# Side-chain substitutions in an antibody Fv modelled against a helix-turn-helix regulator

The target was a helix-turn-helix transcriptional regulator from Bacilli, possibly a single domain of it.

Target sequence (residues unprefixed): MNKIAGYRKMLGKSQKQIATNFNISEQAYRNKEKGRTEFKKGEMQIFKNLLVNQGFTNITIDDIFFDHQPTQTDSLEKEVN

Starting Fv (heavy chain H: and light chain L:, each numbered sequentially): VH: QVQLQESGPGLVAPSQSLSITCTVSGFSLTEFAVNWVRQPPGKGLEWLGMILFDGFTAYNSALKSRLSISKDNSKSQVFLKMNSLHTDDTARYYCARSMQLYFDYWGQGTTLTVSS VL: DIVLTQSPASLSASVGETVTITCRASGNINNKLAWYQQKQGKSPQLLVYYASKLADGVPSRFSGSGSGTQYSLKINSLQPDDFGSYYCQHYKKPPFTFGGGTKLEIK

The two are predicted to dock like this:
Amino acid sequence: MNKIAGYRKMLGKSQKQIATNFNISEQAYRNKEKGRTEFKKGEMQIFKNLLVNQGFTNITIDDIFFDHQPTQTDSLEKEVN
Amino acid sequence: QVQLQESGPGLVAPSQSLSITCTVSGFSLTEFAVNWVRQPPGKGLEWLGMILFDGFTAYNSALKSRLSISKDNSKSQVFLKMNSLHTDDTARYYCARSMQLYFDYWGQGTTLTVSS
Amino acid sequence: DIVLTQSPASLSASVGETVTITCRASGNINNKLAWYQQKQGKSPQLLVYYASKLADGVPSRFSGSGSGTQYSLKINSLQPDDFGSYYCQHYKKPPFTFGGGTKLEIK
Repeated sequence: MNKIAGYRKMLGKSQKQIATNFNISEQAYRNKEKGRTEFKKGEMQIFKNLLVNQGFTNITIDDIFFDHQPTQTDSLEKEVN
Repeated sequence: QVQLQESGPGLVAPSQSLSITCTVSGFSLTEFAVNWVRQPPGKGLEWLGMILFDGFTAYNSALKSRLSISKDNSKSQVFLKMNSLHTDDTARYYCARSMQLYFDYWGQGTTLTVSS
Repeated sequence: DIVLTQSPASLSASVGETVTITCRASGNINNKLAWYQQKQGKSPQLLVYYASKLADGVPSRFSGSGSGTQYSLKINSLQPDDFGSYYCQHYKKPPFTFGGGTKLEIK
């Protein structure tokens, strides 16, 4: 149910490919995608731009990274279903 | 094995509303997108819209004012709703799965006839 | 919206022949192009994605090629089971439009 991984897979990108776009190691990216470390603001913008280039021009950083609000818990009702 | 199956009313009068259900099995709606495509008799394919793994929707702008796509992940169902039906809406309606935006599995389709 | 112009609209060929179907996009789609086969009375089936990659189970006599705005589907050594309609579709950006189709008939 990882939204970042879901959008990456929709783009057809490997973790290594995104890590290259972020100019970080694949392992560092994997830690961010699993939620062990935070994404930097610039990394969020790069990721959003990949989706905008795929034509999802109305998608926001909040849509991708924060589920309407900064995530405080893992129980977002809308995403459960 | 991945399956999609459409079900709908078959015959509907003009100006009425329609709901078609796509029931899926063999995959999770939380991991894949579902797309709606229609094909009028003897004619080509028209993309109607999609719902992503997380519920984000996109629609064909020509039809957006009349369409709504929703889903129930727990029931493995995706819904296409269309208002203000015209006889031009007579077609076979398909749902199709995608991960990378191309459609790897299709349902068999269900025929909608709009006639008085 | 990106428009796909598919040609020819119909084609007659004999078993064993090689045929090519073309798909031209109104703008650059960066190989985000799929090909589908639809046999009479059946739903479409994926043949090719990303312009040139074969879907699982598709015979190697099918091949896709092209880039930018020009794409082709080639069918070598036609078999009886290959007759039907063929559609290209782009997935560069919504709406994900289809070409007008090519009906491949036995000669």

All structures and effects on binding were computed from a model's assessment of the interface, and none was measured.

## 1. Position H:56

Substituting F to L at position H:56, in CDR-H2, left computed binding about the same. The phenylalanine had rested against target F56 and I59, whereas leucine reached only I59. A smaller hydrophobic side chain apparently sufficed here. The starting design remained the reference, the best design so far.

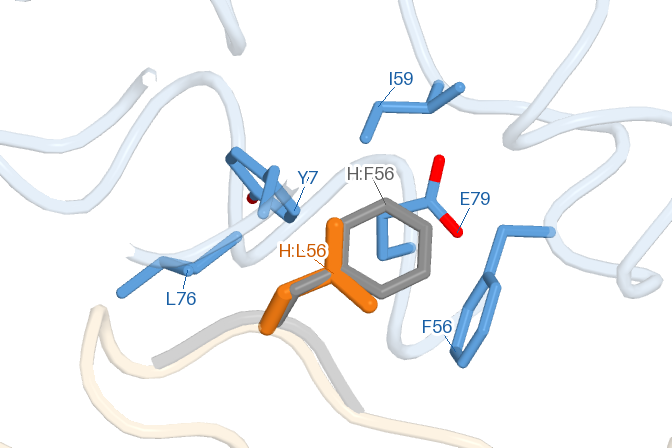
F to L at H:56 near target Y7, F56 and I59, with the old binder laid onto the new pose (old side chain gray, new one orange, target residues blue). Each close-up shows one of several predicted models, with close polar atoms joined by dashes; the text goes by what most predictions agree on, which may be fewer bonds.

## 2. Position H:101

With L to V at position H:101, in CDR-H3, the Fv was a far poorer predicted binder. Leucine had lain against target M10 and Q54, but the variant could not be placed reliably, so its contacts were unknown. The shorter, β-branched valine may have been unable to fill the same space.

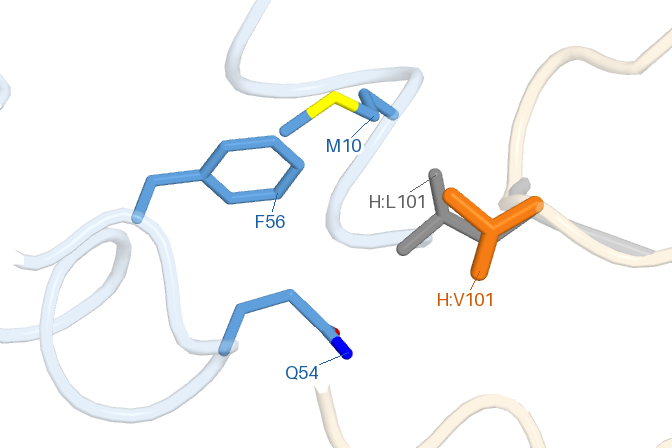
L to V at H:101, laid onto the earlier pose beside target M10, Q54 and F56.

## 3. Position H:53

The substitution F to R at position H:53, in CDR-H2, was computed to be strongly unfavorable. The ring had covered target K3, G6 and Y7, a helical surface where glycine leaves room for a flat neighbor. The model found no dependable arrangement with arginine, whose flexible, charged side chain was probably a poor replacement for that ring.

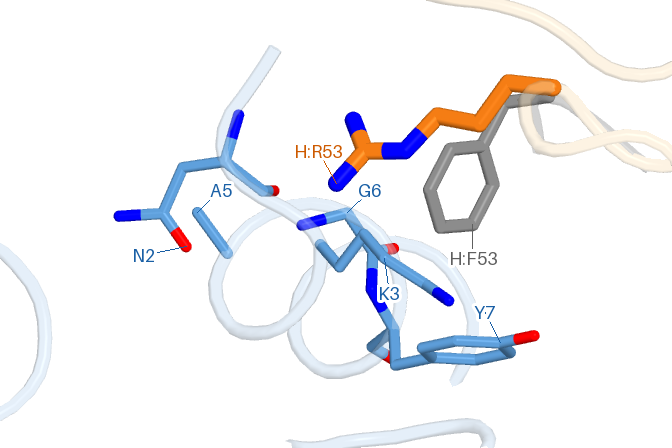
F to R at H:53, laid onto the earlier pose beside target K3, G6 and Y7.

## 4. Position H:33

Computed binding went up with A to I at position H:33, in CDR-H1. Alanine had made no consistent contact, while isoleucine reached target M10, plausibly burying more of its nonpolar side chain. The pose also moved: H:F56 met target K78 and H:M99 met G6, while H:F53 left K3. This variant became the reference.

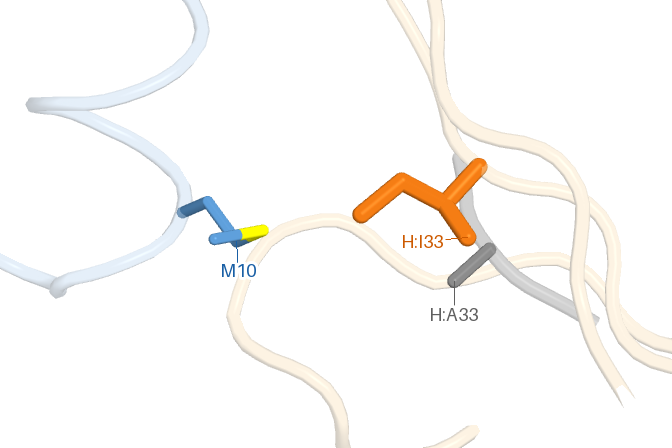
A to I at H:33, with target M10.

## 5. Position L:91

Changing Y to L at position L:91, in CDR-L3, made the Fv much less likely to bind, by the model. Both residues hydrogen-bonded to target Q54 through their backbone, so the contacts did not explain the loss. The tyrosine ring may have supported the surrounding antibody loops.

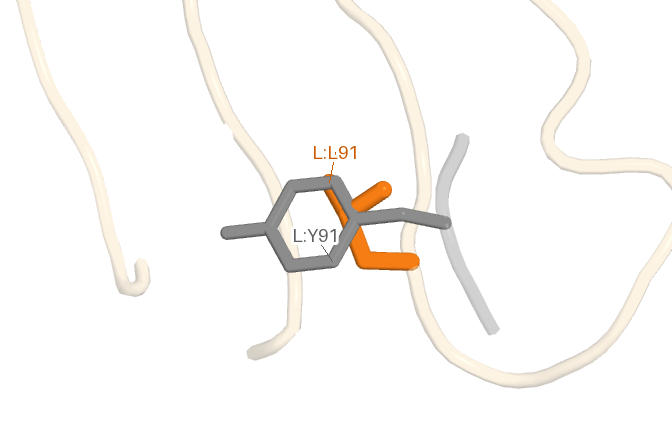
Y to L at L:91, with no target residue close enough to be drawn.

## 6. Position L:30

The variant with N to E at position L:30, in CDR-L1, was a better predicted binder. Neither residue touched the target consistently, but L:K92 gained a hydrogen bond to the backbone of target N53. The effect was presumably indirect, perhaps through the new negative charge orienting that lysine or complementing the lysine-rich target. The substitution joined H:I33 in the reference.

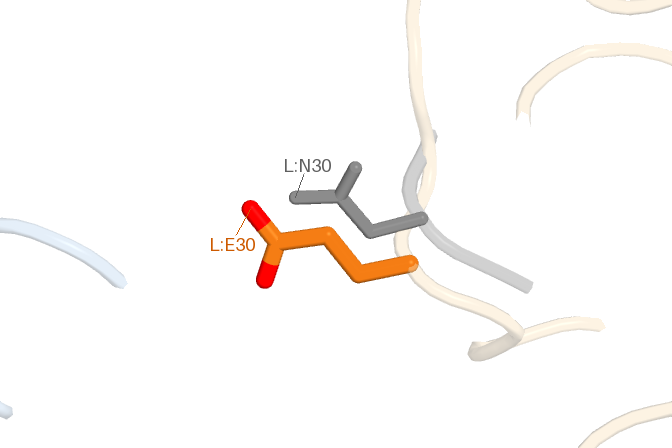
N to E at L:30, with no target residue near enough to appear.

## 7. Position H:101

For L to W at position H:101, computed binding fell sharply. Tryptophan lay against target M10 and F56 and hydrogen-bonded to the M10 backbone, but gave up leucine's contact with Q54. H:F53 regained target K3, while the hydrogen bonds from L:K32 and L:Y91 to Q54, and from L:K92 to N53, disappeared. The bulky indole seemed to disturb the neighboring light-chain contacts. Together with valine, it suggested a site with narrow steric limits.

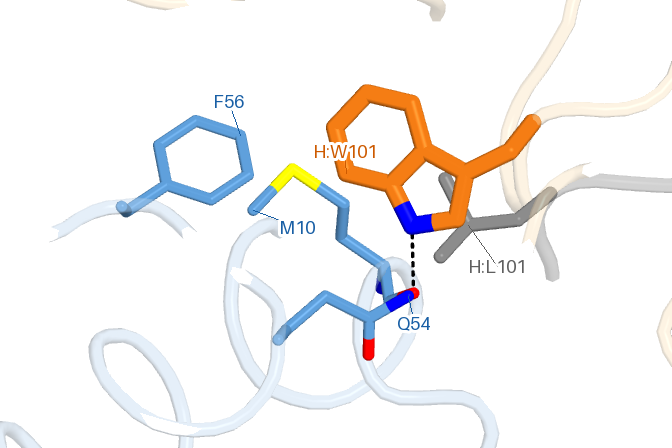
L to W at H:101, with target M10, Q54 and F56.

## 8. Position L:93

The substitution K to T at position L:93, in CDR-L3, was computed to be roughly neutral. Lysine had only grazed target Q54 and G55, and threonine settled against G55 in a shifted pose. Neither the length nor the charge of lysine appeared important, and the reference was unchanged.

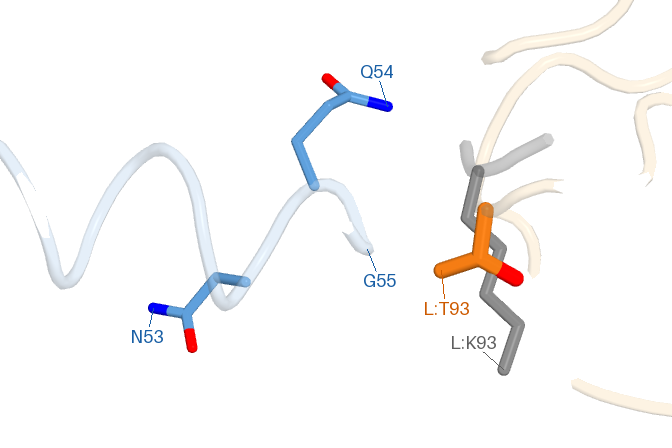
K to T at L:93, with target N53, Q54 and G55.

## 9. Position L:94

With P to L at position L:94, in CDR-L3, the Fv was more likely to bind, by the model. Proline had touched only target G55. Leucine kept that contact, reached target F56 and formed a backbone-to-backbone hydrogen bond with Q54. Unlike proline, leucine has an amide hydrogen to donate, so both its main chain and its side chain may have contributed.

As the pose adjusted, L:K93 came against target Q54, while the hydrogen bonds from L:K32 to Q54 and from L:K92 to N53 were lost. The variant became the reference, retaining H:I33 and L:E30.

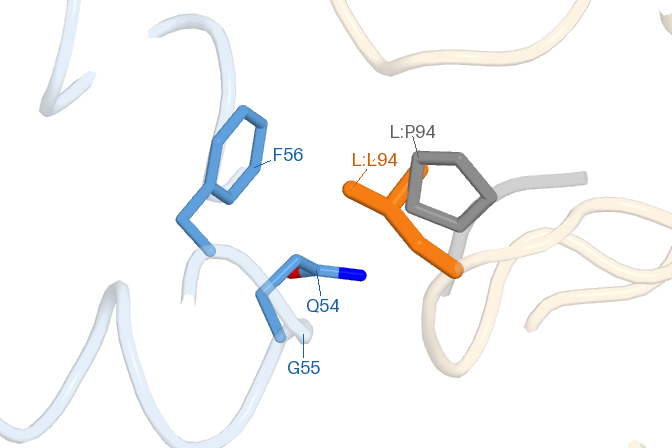
P to L at L:94, with target Q54, G55 and F56.

## 10. Position L:92

Computed binding hardly changed with K to N at position L:92, in CDR-L3. The lysine backbone had hydrogen-bonded to target Q54, which asparagine only brushed. In the altered pose, H:L101 also lost its contact with Q54 and L:Y91 its backbone bond. These interactions therefore seemed dispensable in this setting, but the substitution was not carried forward.

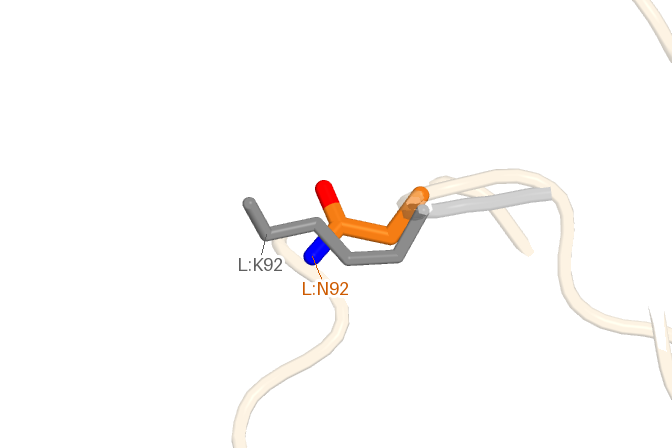
N in place of K at L:92, with the old binder laid onto the new pose and no target residue within drawing range.

## 11. Position H:101

Substituting L to R at position H:101 gave a poorer predicted binder. Arginine lay along target M10 and L11, hydrogen-bonding to the backbone of both and to Q54. The pose moved, however, and L:Y91 and L:K92 lost their backbone bonds to Q54. The new polar interactions may not have repaid the cost of confining a long, charged side chain where leucine had fitted.

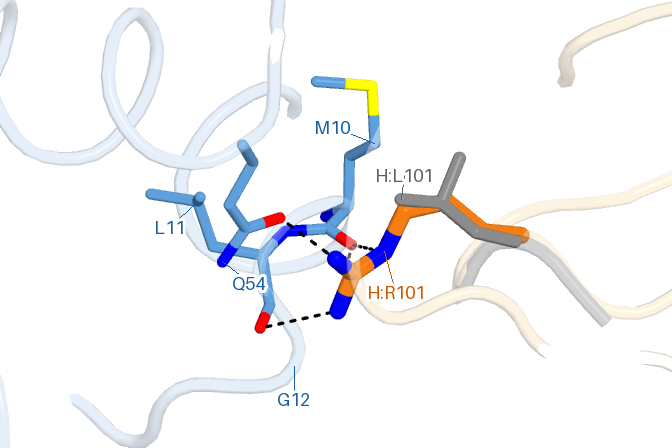
L to R at H:101, with target M10, L11, G12 and Q54.

## 12. Position H:53

The change F to Q at position H:53 was computed to be highly unfavorable. Phenylalanine had sat against target G6 and Y7, whereas glutamine made only glancing contact with M1 and G6 in a displaced pose. Since glutamine is uncharged, the shortcoming it shared with arginine was probably the absence of a flat, nonpolar ring.

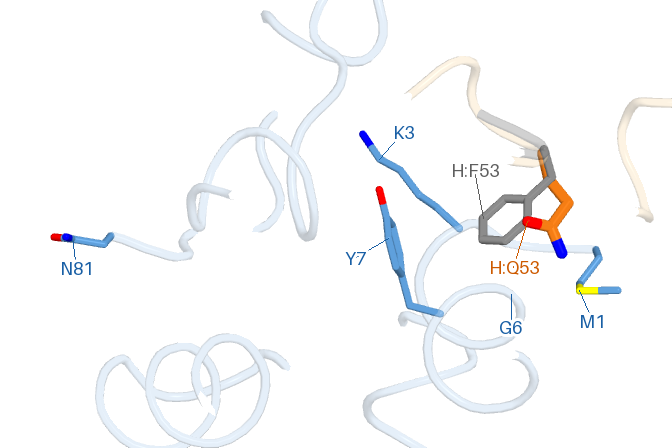
F to Q at H:53, with target M1, K3, G6 and Y7.

## 13. Position H:54

Computed binding went down with D to E at position H:54, in CDR-H2. Aspartate had contacted target K3 and Y7 and hydrogen-bonded to the tyrosine, while glutamate kept only K3. Nearby, H:F56 exchanged target D63 for N58. The charge was preserved, so the extra methylene probably carried the carboxylate out of position for Y7.

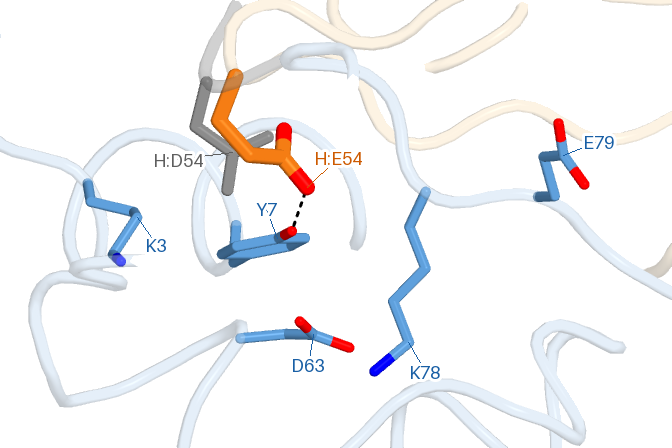
D to E at H:54, with target K3, Y7 and D63.

## 14. Position H:56

The Fv carrying F to D at position H:56 was far less likely to bind, by the model. Aspartate hydrogen-bonded to target Y7 but abandoned the ring's contacts with F56, I59 and D63. The pose shifted, and both H:L101 and the L:Y91 backbone lost hold of target Q54. Given the earlier tolerance of leucine, this site seemed to need hydrophobic character more than aromaticity. A carboxylate may also have been repelled by D63.

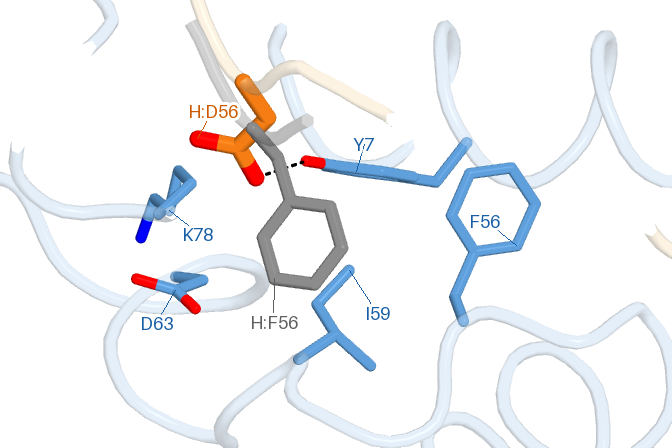
F to D at H:56, with target Y7, F56, I59 and D63.

## 15. Position H:53

The substitution F to Y at position H:53 lowered computed binding. Tyrosine kept the contacts with target G6 and Y7, added M1 and K3, and hydrogen-bonded to the backbone of K3 and Y7. These richer contacts did not account for the decline, although burying a hydroxyl can cost more than its bonds return. The loss was milder than with arginine or glutamine, consistent with a preference for a ring.

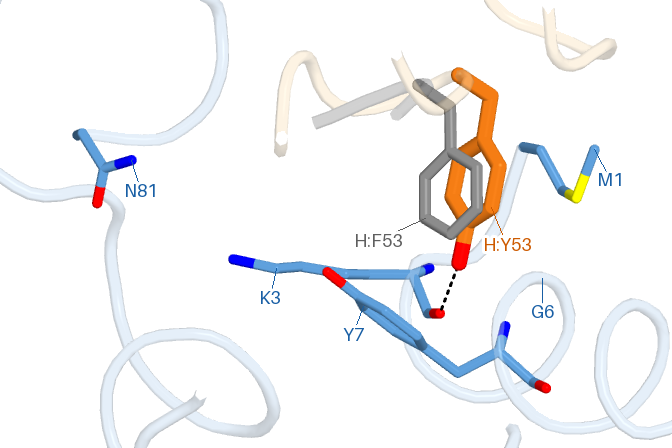
F to Y at H:53, with target M1, K3, G6 and Y7.

## 16. Position L:94

A poorer predicted binder resulted from L to Y at position L:94. Tyrosine preserved the main-chain bond to target Q54 and the contacts with G55 and F56, and added a hydrogen bond to the G55 backbone. H:L101 and L:Y91 lost their interactions with Q54, but the same losses had been tolerated in variant 10. The cause was thus uncertain, and the larger ring may simply have fitted this loop less well.

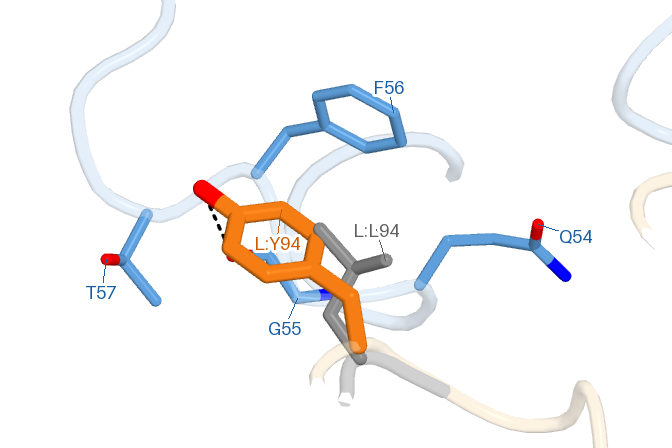
L to Y at L:94, with target Q54, G55, F56 and T57.

## 17. Position H:54

Replacing D with I at position H:54 was computed to be unfavorable. Isoleucine still touched target K3 and Y7 in a shifted pose, but its side chain could not hydrogen-bond to the tyrosine. Glutamate had lost the same bond, which suggested that aspartate's value lay in a short, well-placed acceptor.

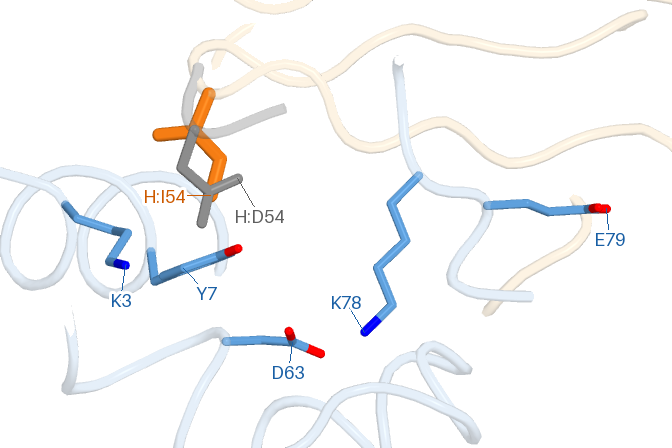
D to I at H:54, with target K3, Y7 and D63.

## The resulting design

Variant 9 was the best overall, combining A to I at position H:33, N to E at position L:30 and P to L at position L:94. It was a far better predicted binder than the starting Fv, and its interface was modelled with confidence.

Final sequence: VH: QVQLQESGPGLVAPSQSLSITCTVSGFSLTEFIVNWVRQPPGKGLEWLGMILFDGFTAYNSALKSRLSISKDNSKSQVFLKMNSLHTDDTARYYCARSMQLYFDYWGQGTTLTVSS VL: DIVLTQSPASLSASVGETVTITCRASGNIENKLAWYQQKQGKSPQLLVYYASKLADGVPSRFSGSGSGTQYSLKINSLQPDDFGSYYCQHYKKLPFTFGGGTKLEIK

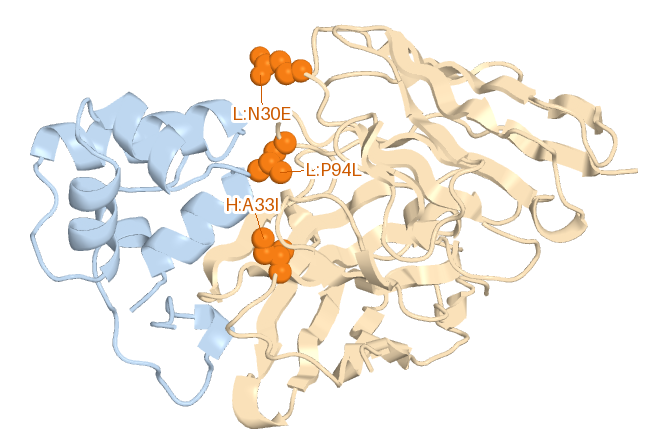
The whole final complex, with the target pale blue, the binder pale orange and side chains that differ from the start as orange spheres.

## What the target asks of a binder

The predictions favored a largely hydrophobic heavy-chain surface over the target's helical G6, Y7 and M10 and its loop residues F56 and I59. H:I33, H:L52 and H:L101 gathered around M10, and leucine at H:101 outperformed shorter, bulkier and charged replacements. H:53 did best with phenylalanine over G6 and Y7, H:54 with aspartate bonded to Y7, and H:56 with phenylalanine or leucine. H:M50, H:L52, H:M99 and H:Q100 also made contact but were never varied.

On the light chain, the model favored CDR-L3 backbone hydrogen bonds to target Q54, with leucine at L:94 reaching G55 and F56. Tyrosine at L:91 and glutamate at L:30 were preferred for reasons that seemed indirect, while L:92 and L:93 each tolerated a smaller polar residue.

The predictions argued against polar or charged replacements at H:53, H:56 and H:101, bulky aromatics at H:101 and L:94, and losing the tyrosine at L:91 or the aspartate at H:54. Extra hydrogen bonds were no assurance of better computed binding, which fell in several variants whose new side chain supplied them.